# Mutating a nanobody against archaeal Ribonuclease P protein component 2

Target, Ribonuclease P protein component 2: MKITKSKKATIPAAHRDKKRYVLFEVLNADLGEKDFYFGFWIELLSFFGSKGLAEINPKIVLYKNNKAIVKCKRGKEVELIAGTAFIEKIRNKKVIINPLLTSGTIKTIKEFAGFDTTKRVENEEKLVKETKSVNKK

Starting nanobody: QVKLQESGGGLVQPGGSLRLSCASSVPFNKFIFIGWYRQAPGKQRELVAGIISPRSTRYADSVKGRFTISRDDAKNTVFLQMNSLTTEDTAVYYCNAKRYYRELVYSYWGQGTQVTVSS

The site combines a largely hydrophobic helix-and-loop surface (target F47, V78, I81, A82, A85 and F86) with a strand running through target P99 to T102. Target R20, E88, K89 and K94 supply charges nearby.

All structures and binding effects here are computed, not measured. Numbering is sequential along each chain, not by an antibody scheme. Mutations are always in the binder, and each design is compared with the incumbent, the best so far.

## 1. K98->E

Is K98->E predicted to retain, exceed or fall short of the starting binding?

Result: It falls far short. Binder K98, in CDR3, rests against target P99. With glutamate, the model finds no reliable bound arrangement. A carboxylate may be costly to bury beside proline's nonpolar ring.

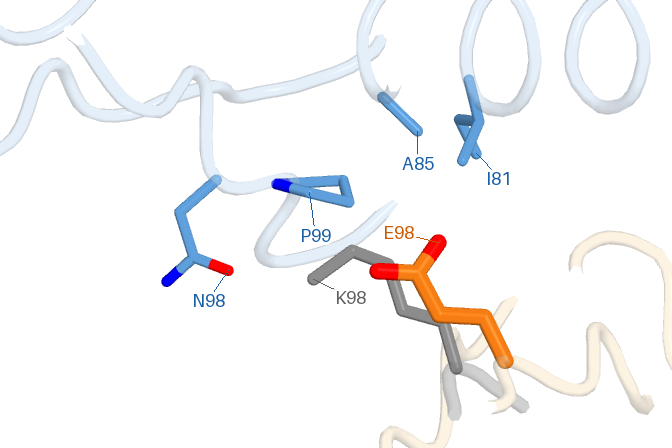
K98->E near target P99, with the old side chain gray, the new one orange and target residues blue. These views use one predicted model apiece and draw its polar contacts as dashes; the discussion ignores those that don't recur across predictions.

## 2. Y108->F

Is Y108->F harmful or helpful to predicted binding?

Result: Neither, apparently. This CDR3 tyrosine only grazes target V134, and phenylalanine makes no lasting contact, so the hydroxyl seems dispensable.

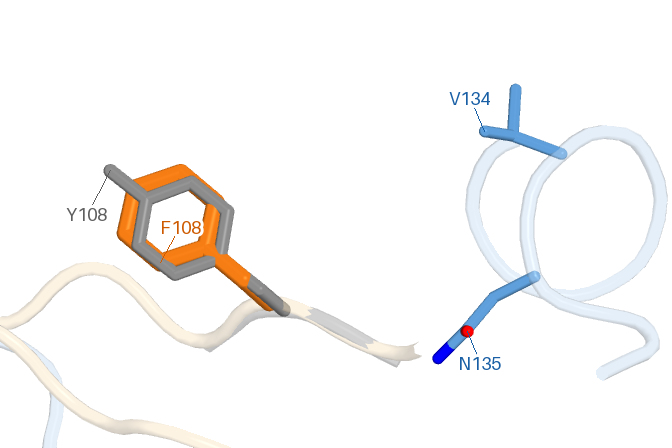
Y108->F with target V134 and N135.

## 3. E103->D

Does predicted binding rise after E103->D?

Result: Yes, it rises, and this design becomes the incumbent. Both acids at this CDR3 position form a salt bridge with target R20 and a backbone hydrogen bond with target T102. Aspartate also nestles against that threonine and adds another hydrogen bond to it. The shorter side chain probably positions its polar end better.

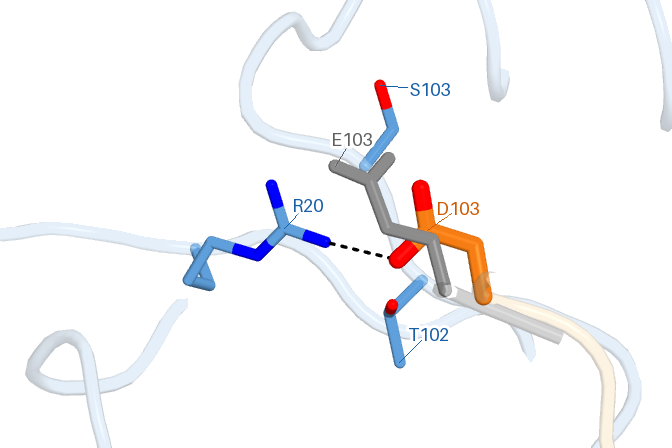
E103->D with target R20 and T102.

## 4. D103->I

Does D103->I push modelled affinity up or down?

Result: Down, sharply. Isoleucine keeps only the backbone hydrogen bond to target T102, losing the other contacts there and the salt bridge to target R20. A hydrocarbon side chain offers these polar groups no partner, which likely explains the drop.

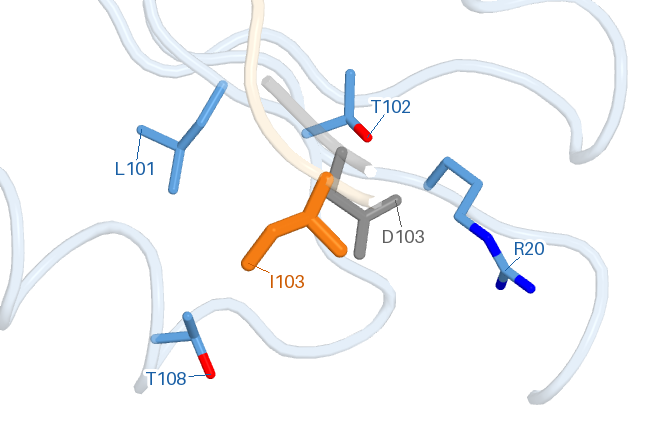
D103->I with target R20, L101 and T102.

## 5. K98->L

How does K98->L rank against the incumbent in predicted binding?

Result: Far above it, and the mutation is carried forward. Leucine lies against target P99, as lysine does. Elsewhere, binder D61 gains a salt bridge with target K89, and binder Y106 meets target V134. Since leucine outperforms both lysine and glutamate, this spot seems to prefer a hydrophobic side chain to either charge.

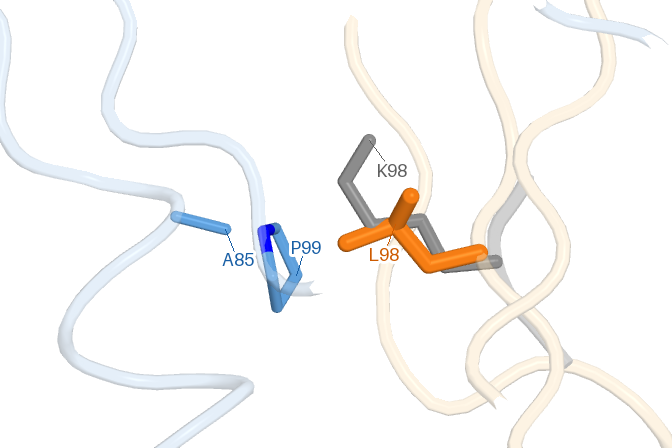
K98->L with target A85 and P99.

## 6. F33->T/R55->G

After F33->T/R55->G, is the binder expected to attach better?

Result: Yes, it attaches better, and both mutations join the incumbent. In CDR1, the smaller threonine keeps target F86 and trades target A85 for A82. CDR2 position 55 has no stable contact either way. Binder L47 gains contact with target E88, while binder Y106 leaves target V134. The surfaces may settle together more comfortably, but neither mutation can be credited alone.

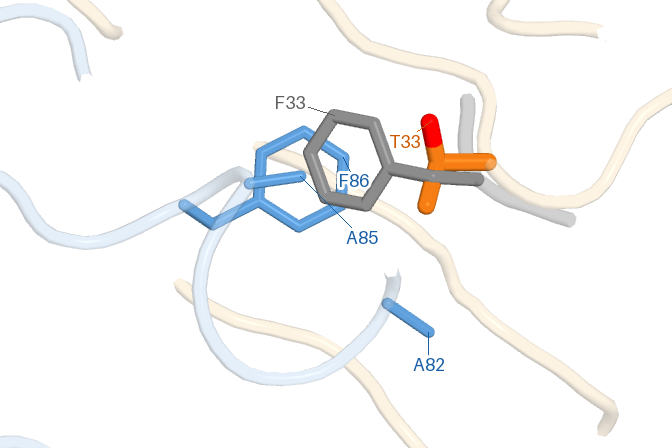
F33->T with target A82, A85 and F86.

## 7. L104->I

Does L104->I retain, exceed or fall short of the incumbent's computed binding?

Result: It retains it, and the incumbent stays. Both isomers sit against target L101, so this CDR3 contact appears indifferent to where the side chain branches.

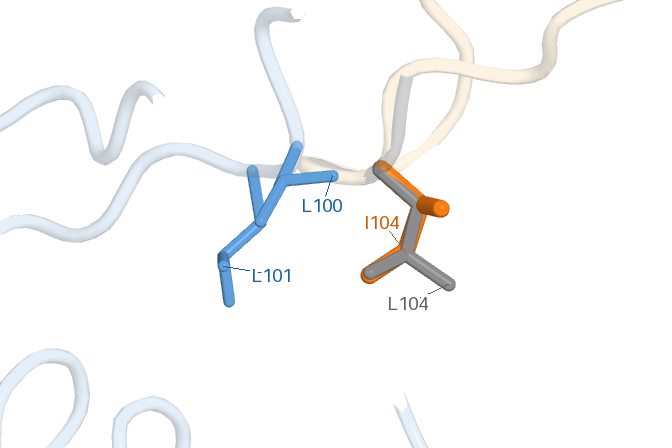
L104->I with target L100 and L101.

## 8. G50->V

In the model, is G50->V harmful or helpful?

Result: Very harmful, apparently. This CDR2 glycine just brushes target F86. Valine presses against the ring, but binder T33 loses its own contact with it. The added bulk probably fills space that the target's phenylalanine needs.

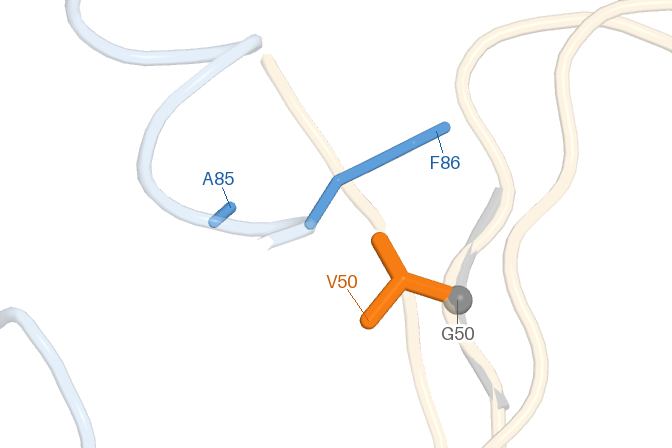
G50->V with target A85 and F86.

## 9. S107->A

Does computed binding rise after S107->A?

Result: No, it stays flat, and serine remains. This CDR3 serine has no consistent target contact. The alanine design adds a hydrogen bond from its backbone to target N135, near the chain's end, which seems to matter little.

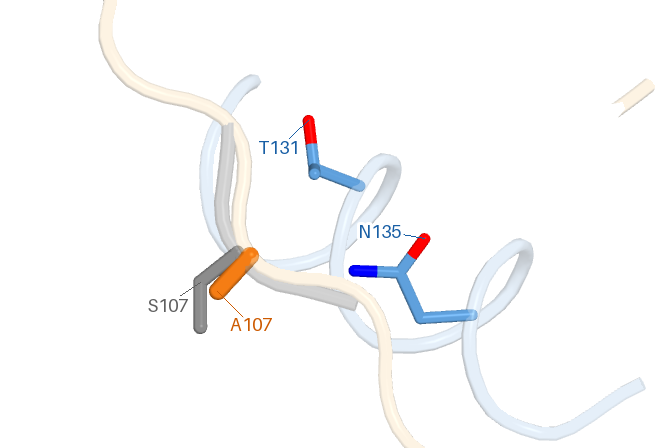
S107->A with target T131 and N135.

## 10. I52->T/L104->R

Which way does I52->T/L104->R move predicted affinity?

Result: Neither direction, it seems, so neither mutation is kept. In CDR2, isoleucine touches target F47, A82 and F86, whereas threonine reaches only F86. Arginine at 104 still leans on target L101, plausibly through its hydrocarbon stem. The pair is tolerated, though opposing effects could be cancelling.

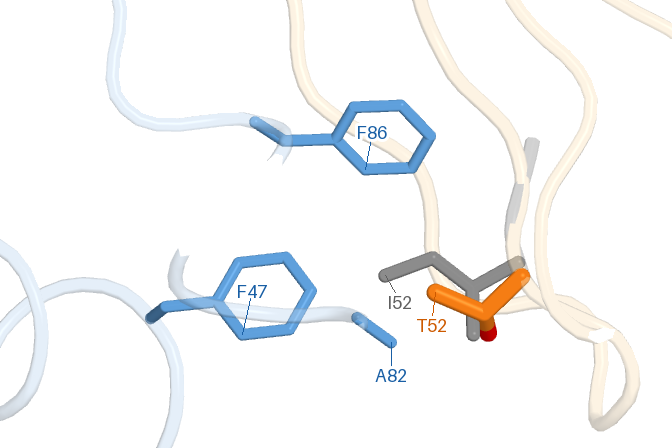
I52->T with target F47, A82 and F86.

## 11. T33->E/Y59->E

Where does T33->E/Y59->E rank against the incumbent in modelled binding?

Result: Below it. Glutamate at 33 keeps target F86 but loses target A82. In CDR2, position 59 gives up a faint touch on target E88. Binder Y94 and D103 gain contacts with target K137 and T102, respectively. One new acid faces a hydrophobic patch and the other lies near a like charge, so either could be responsible.

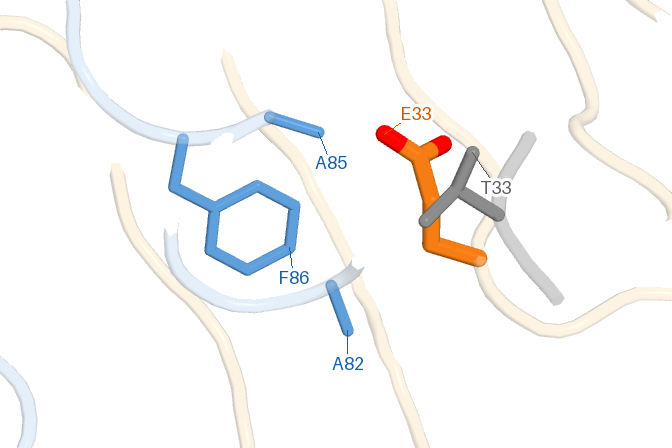
T33->E with target A82, A85 and F86.

## 12. R58->Y/Y106->W

Is the binder predicted to attach better after R58->Y/Y106->W?

Result: No, it attaches less well. In CDR2, arginine spans target F47 and F86; tyrosine keeps F86, loses F47 and hydrogen-bonds to target E88. In CDR3, tryptophan reaches target T131, where tyrosine has no firm contact. Binder R45 gains target I96, but binder L47 leaves target E88 and binder D61 loses its salt bridge to target K89. The larger rings may shift the fit, though their effects cannot be separated.

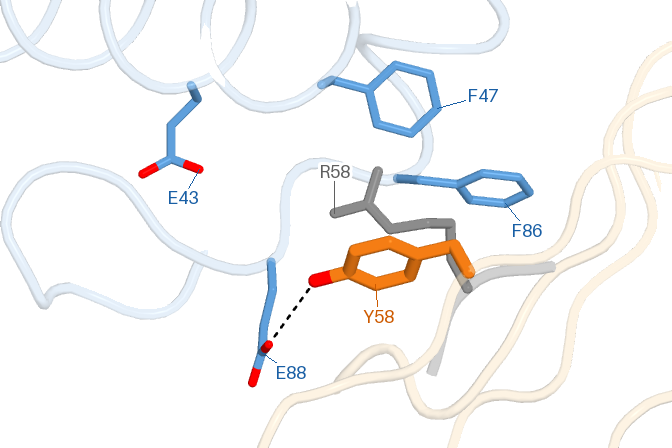
R58->Y with target F47, F86 and E88.

## 13. V105->M/Y106->L

Is V105->M/Y106->L expected to retain, exceed or fall short of the incumbent's binding?

Result: It falls short. In CDR3, methionine keeps valine's contacts with target P99 and L100, including the backbone hydrogen bond to L100, and extends to target I81. Position 106 stays disengaged. Binder D103 gains packing against target T102, while binder L47 loses target E88. These contacts do not clearly explain the decline.

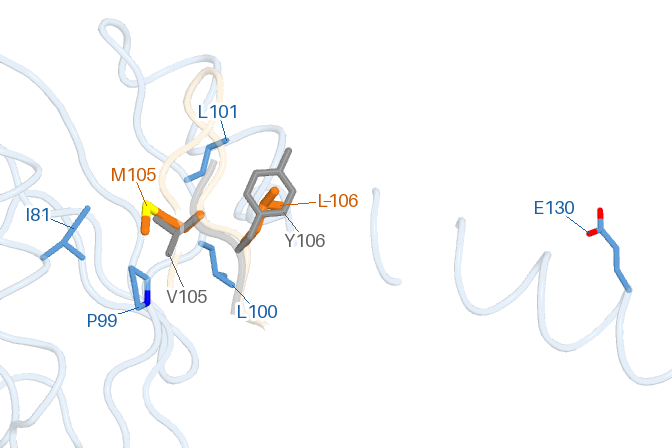
V105->M/Y106->L with target I81, P99 and L100.

## 14. D103->S

Does D103->S harm or help predicted binding?

Result: Neither, apparently, and aspartate stays. Serine replaces the salt bridge to target R20 with a hydrogen bond and keeps only the backbone bond to target T102. Alongside glutamate and isoleucine, this suggests that a short, polar side chain matters more here than charge.

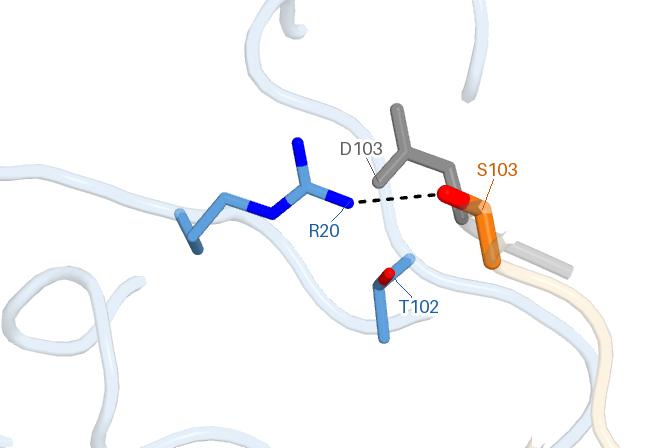
D103->S with target R20 and T102.

## 15. Y100->L

Does modelled binding rise after Y100->L?

Result: No, it stays flat, and tyrosine is kept. In CDR3, leucine still touches target T102 but loses tyrosine's hydrogen bond to it and the contact with target V78. Binder D103 gains packing against target T102, and binder L104 leaves target L101. The ring and hydroxyl seem replaceable.

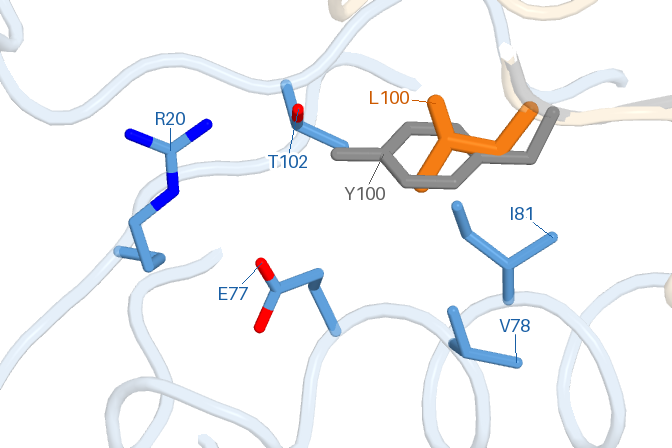
Y100->L with target V78, I81 and T102.

## 16. I32->L/I51->V

Does I32->L/I51->V send computed affinity up or down?

Result: Neither direction, it seems, so the incumbent stands. In CDR1, leucine keeps target I81 and exchanges target V78 for A82, while binder Y100 also reaches target I81. CDR2 position 51 only skims target F86 either way. These conservative swaps appear simply to redistribute hydrophobic contact.

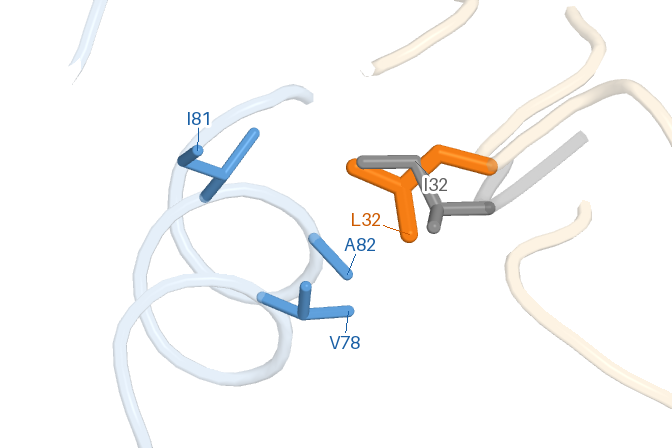
I32->L with target V78, I81 and A82.

## 17. R58->V

How does R58->V compare with the incumbent in predicted binding?

Result: Level with it, and arginine remains. Valine touches both target F47 and F86, just as arginine does. This position probably contributes nonpolar surface more than positive charge.

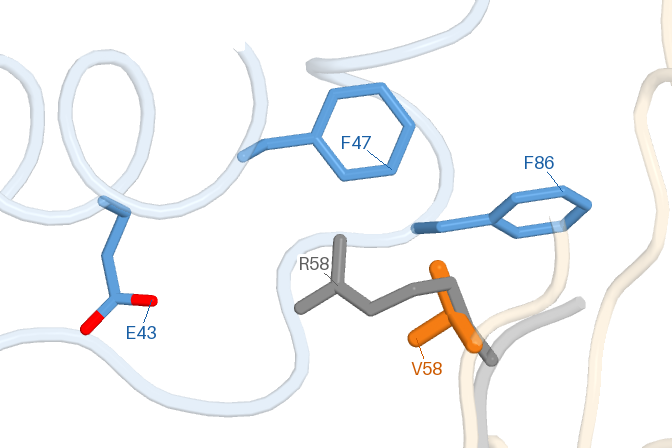
R58->V with target F47 and F86.

## The best design

The best design comes from design 6 and carries F33->T/R55->G/K98->L/E103->D. It is predicted to bind far better than the starting nanobody, with a confidently modelled interface.

Final sequence: QVKLQESGGGLVQPGGSLRLSCASSVPFNKFITIGWYRQAPGKQRELVAGIISPGSTRYADSVKGRFTISRDDAKNTVFLQMNSLTTEDTAVYYCNALRYYRDLVYSYWGQGTQVTVSS

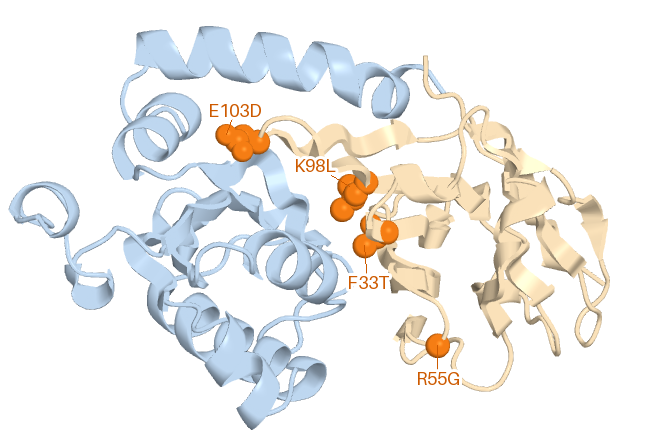
The whole final complex, with the target pale blue, the binder pale orange and side chains that differ from the start as orange spheres.

## What does this target want from a binder?

Along the target's strand, the predictions favor hydrophobic leucine at binder 98 against target P99, and a short polar residue, aspartate or serine, at binder 103 beside target R20. Binder 103 and V105 make backbone hydrogen bonds to target T102 and L100, respectively. Binder 100 accepts tyrosine or leucine, and binder 104 accepts leucine or isoleucine.

Around target F86, the predictions favor leaving room with glycine at binder 50 and offering nonpolar surface from binder 32, 47, 52 and 58, with some latitude in side chain. Threonine at binder 33 is supported only together with glycine at 55. Framework contacts, including binder E46 with target K94 and binder D61 with target K89, complete the interface but are untested by direct mutation.

The clearest things to avoid are charge at binder 98, a purely hydrophobic side chain at 103 and added bulk at 50. The predictions also disfavor the paired acids at 33 and 59, and the tested pairs that change 106 along with 58 or 105. An extra contact alone is no sign of better predicted binding.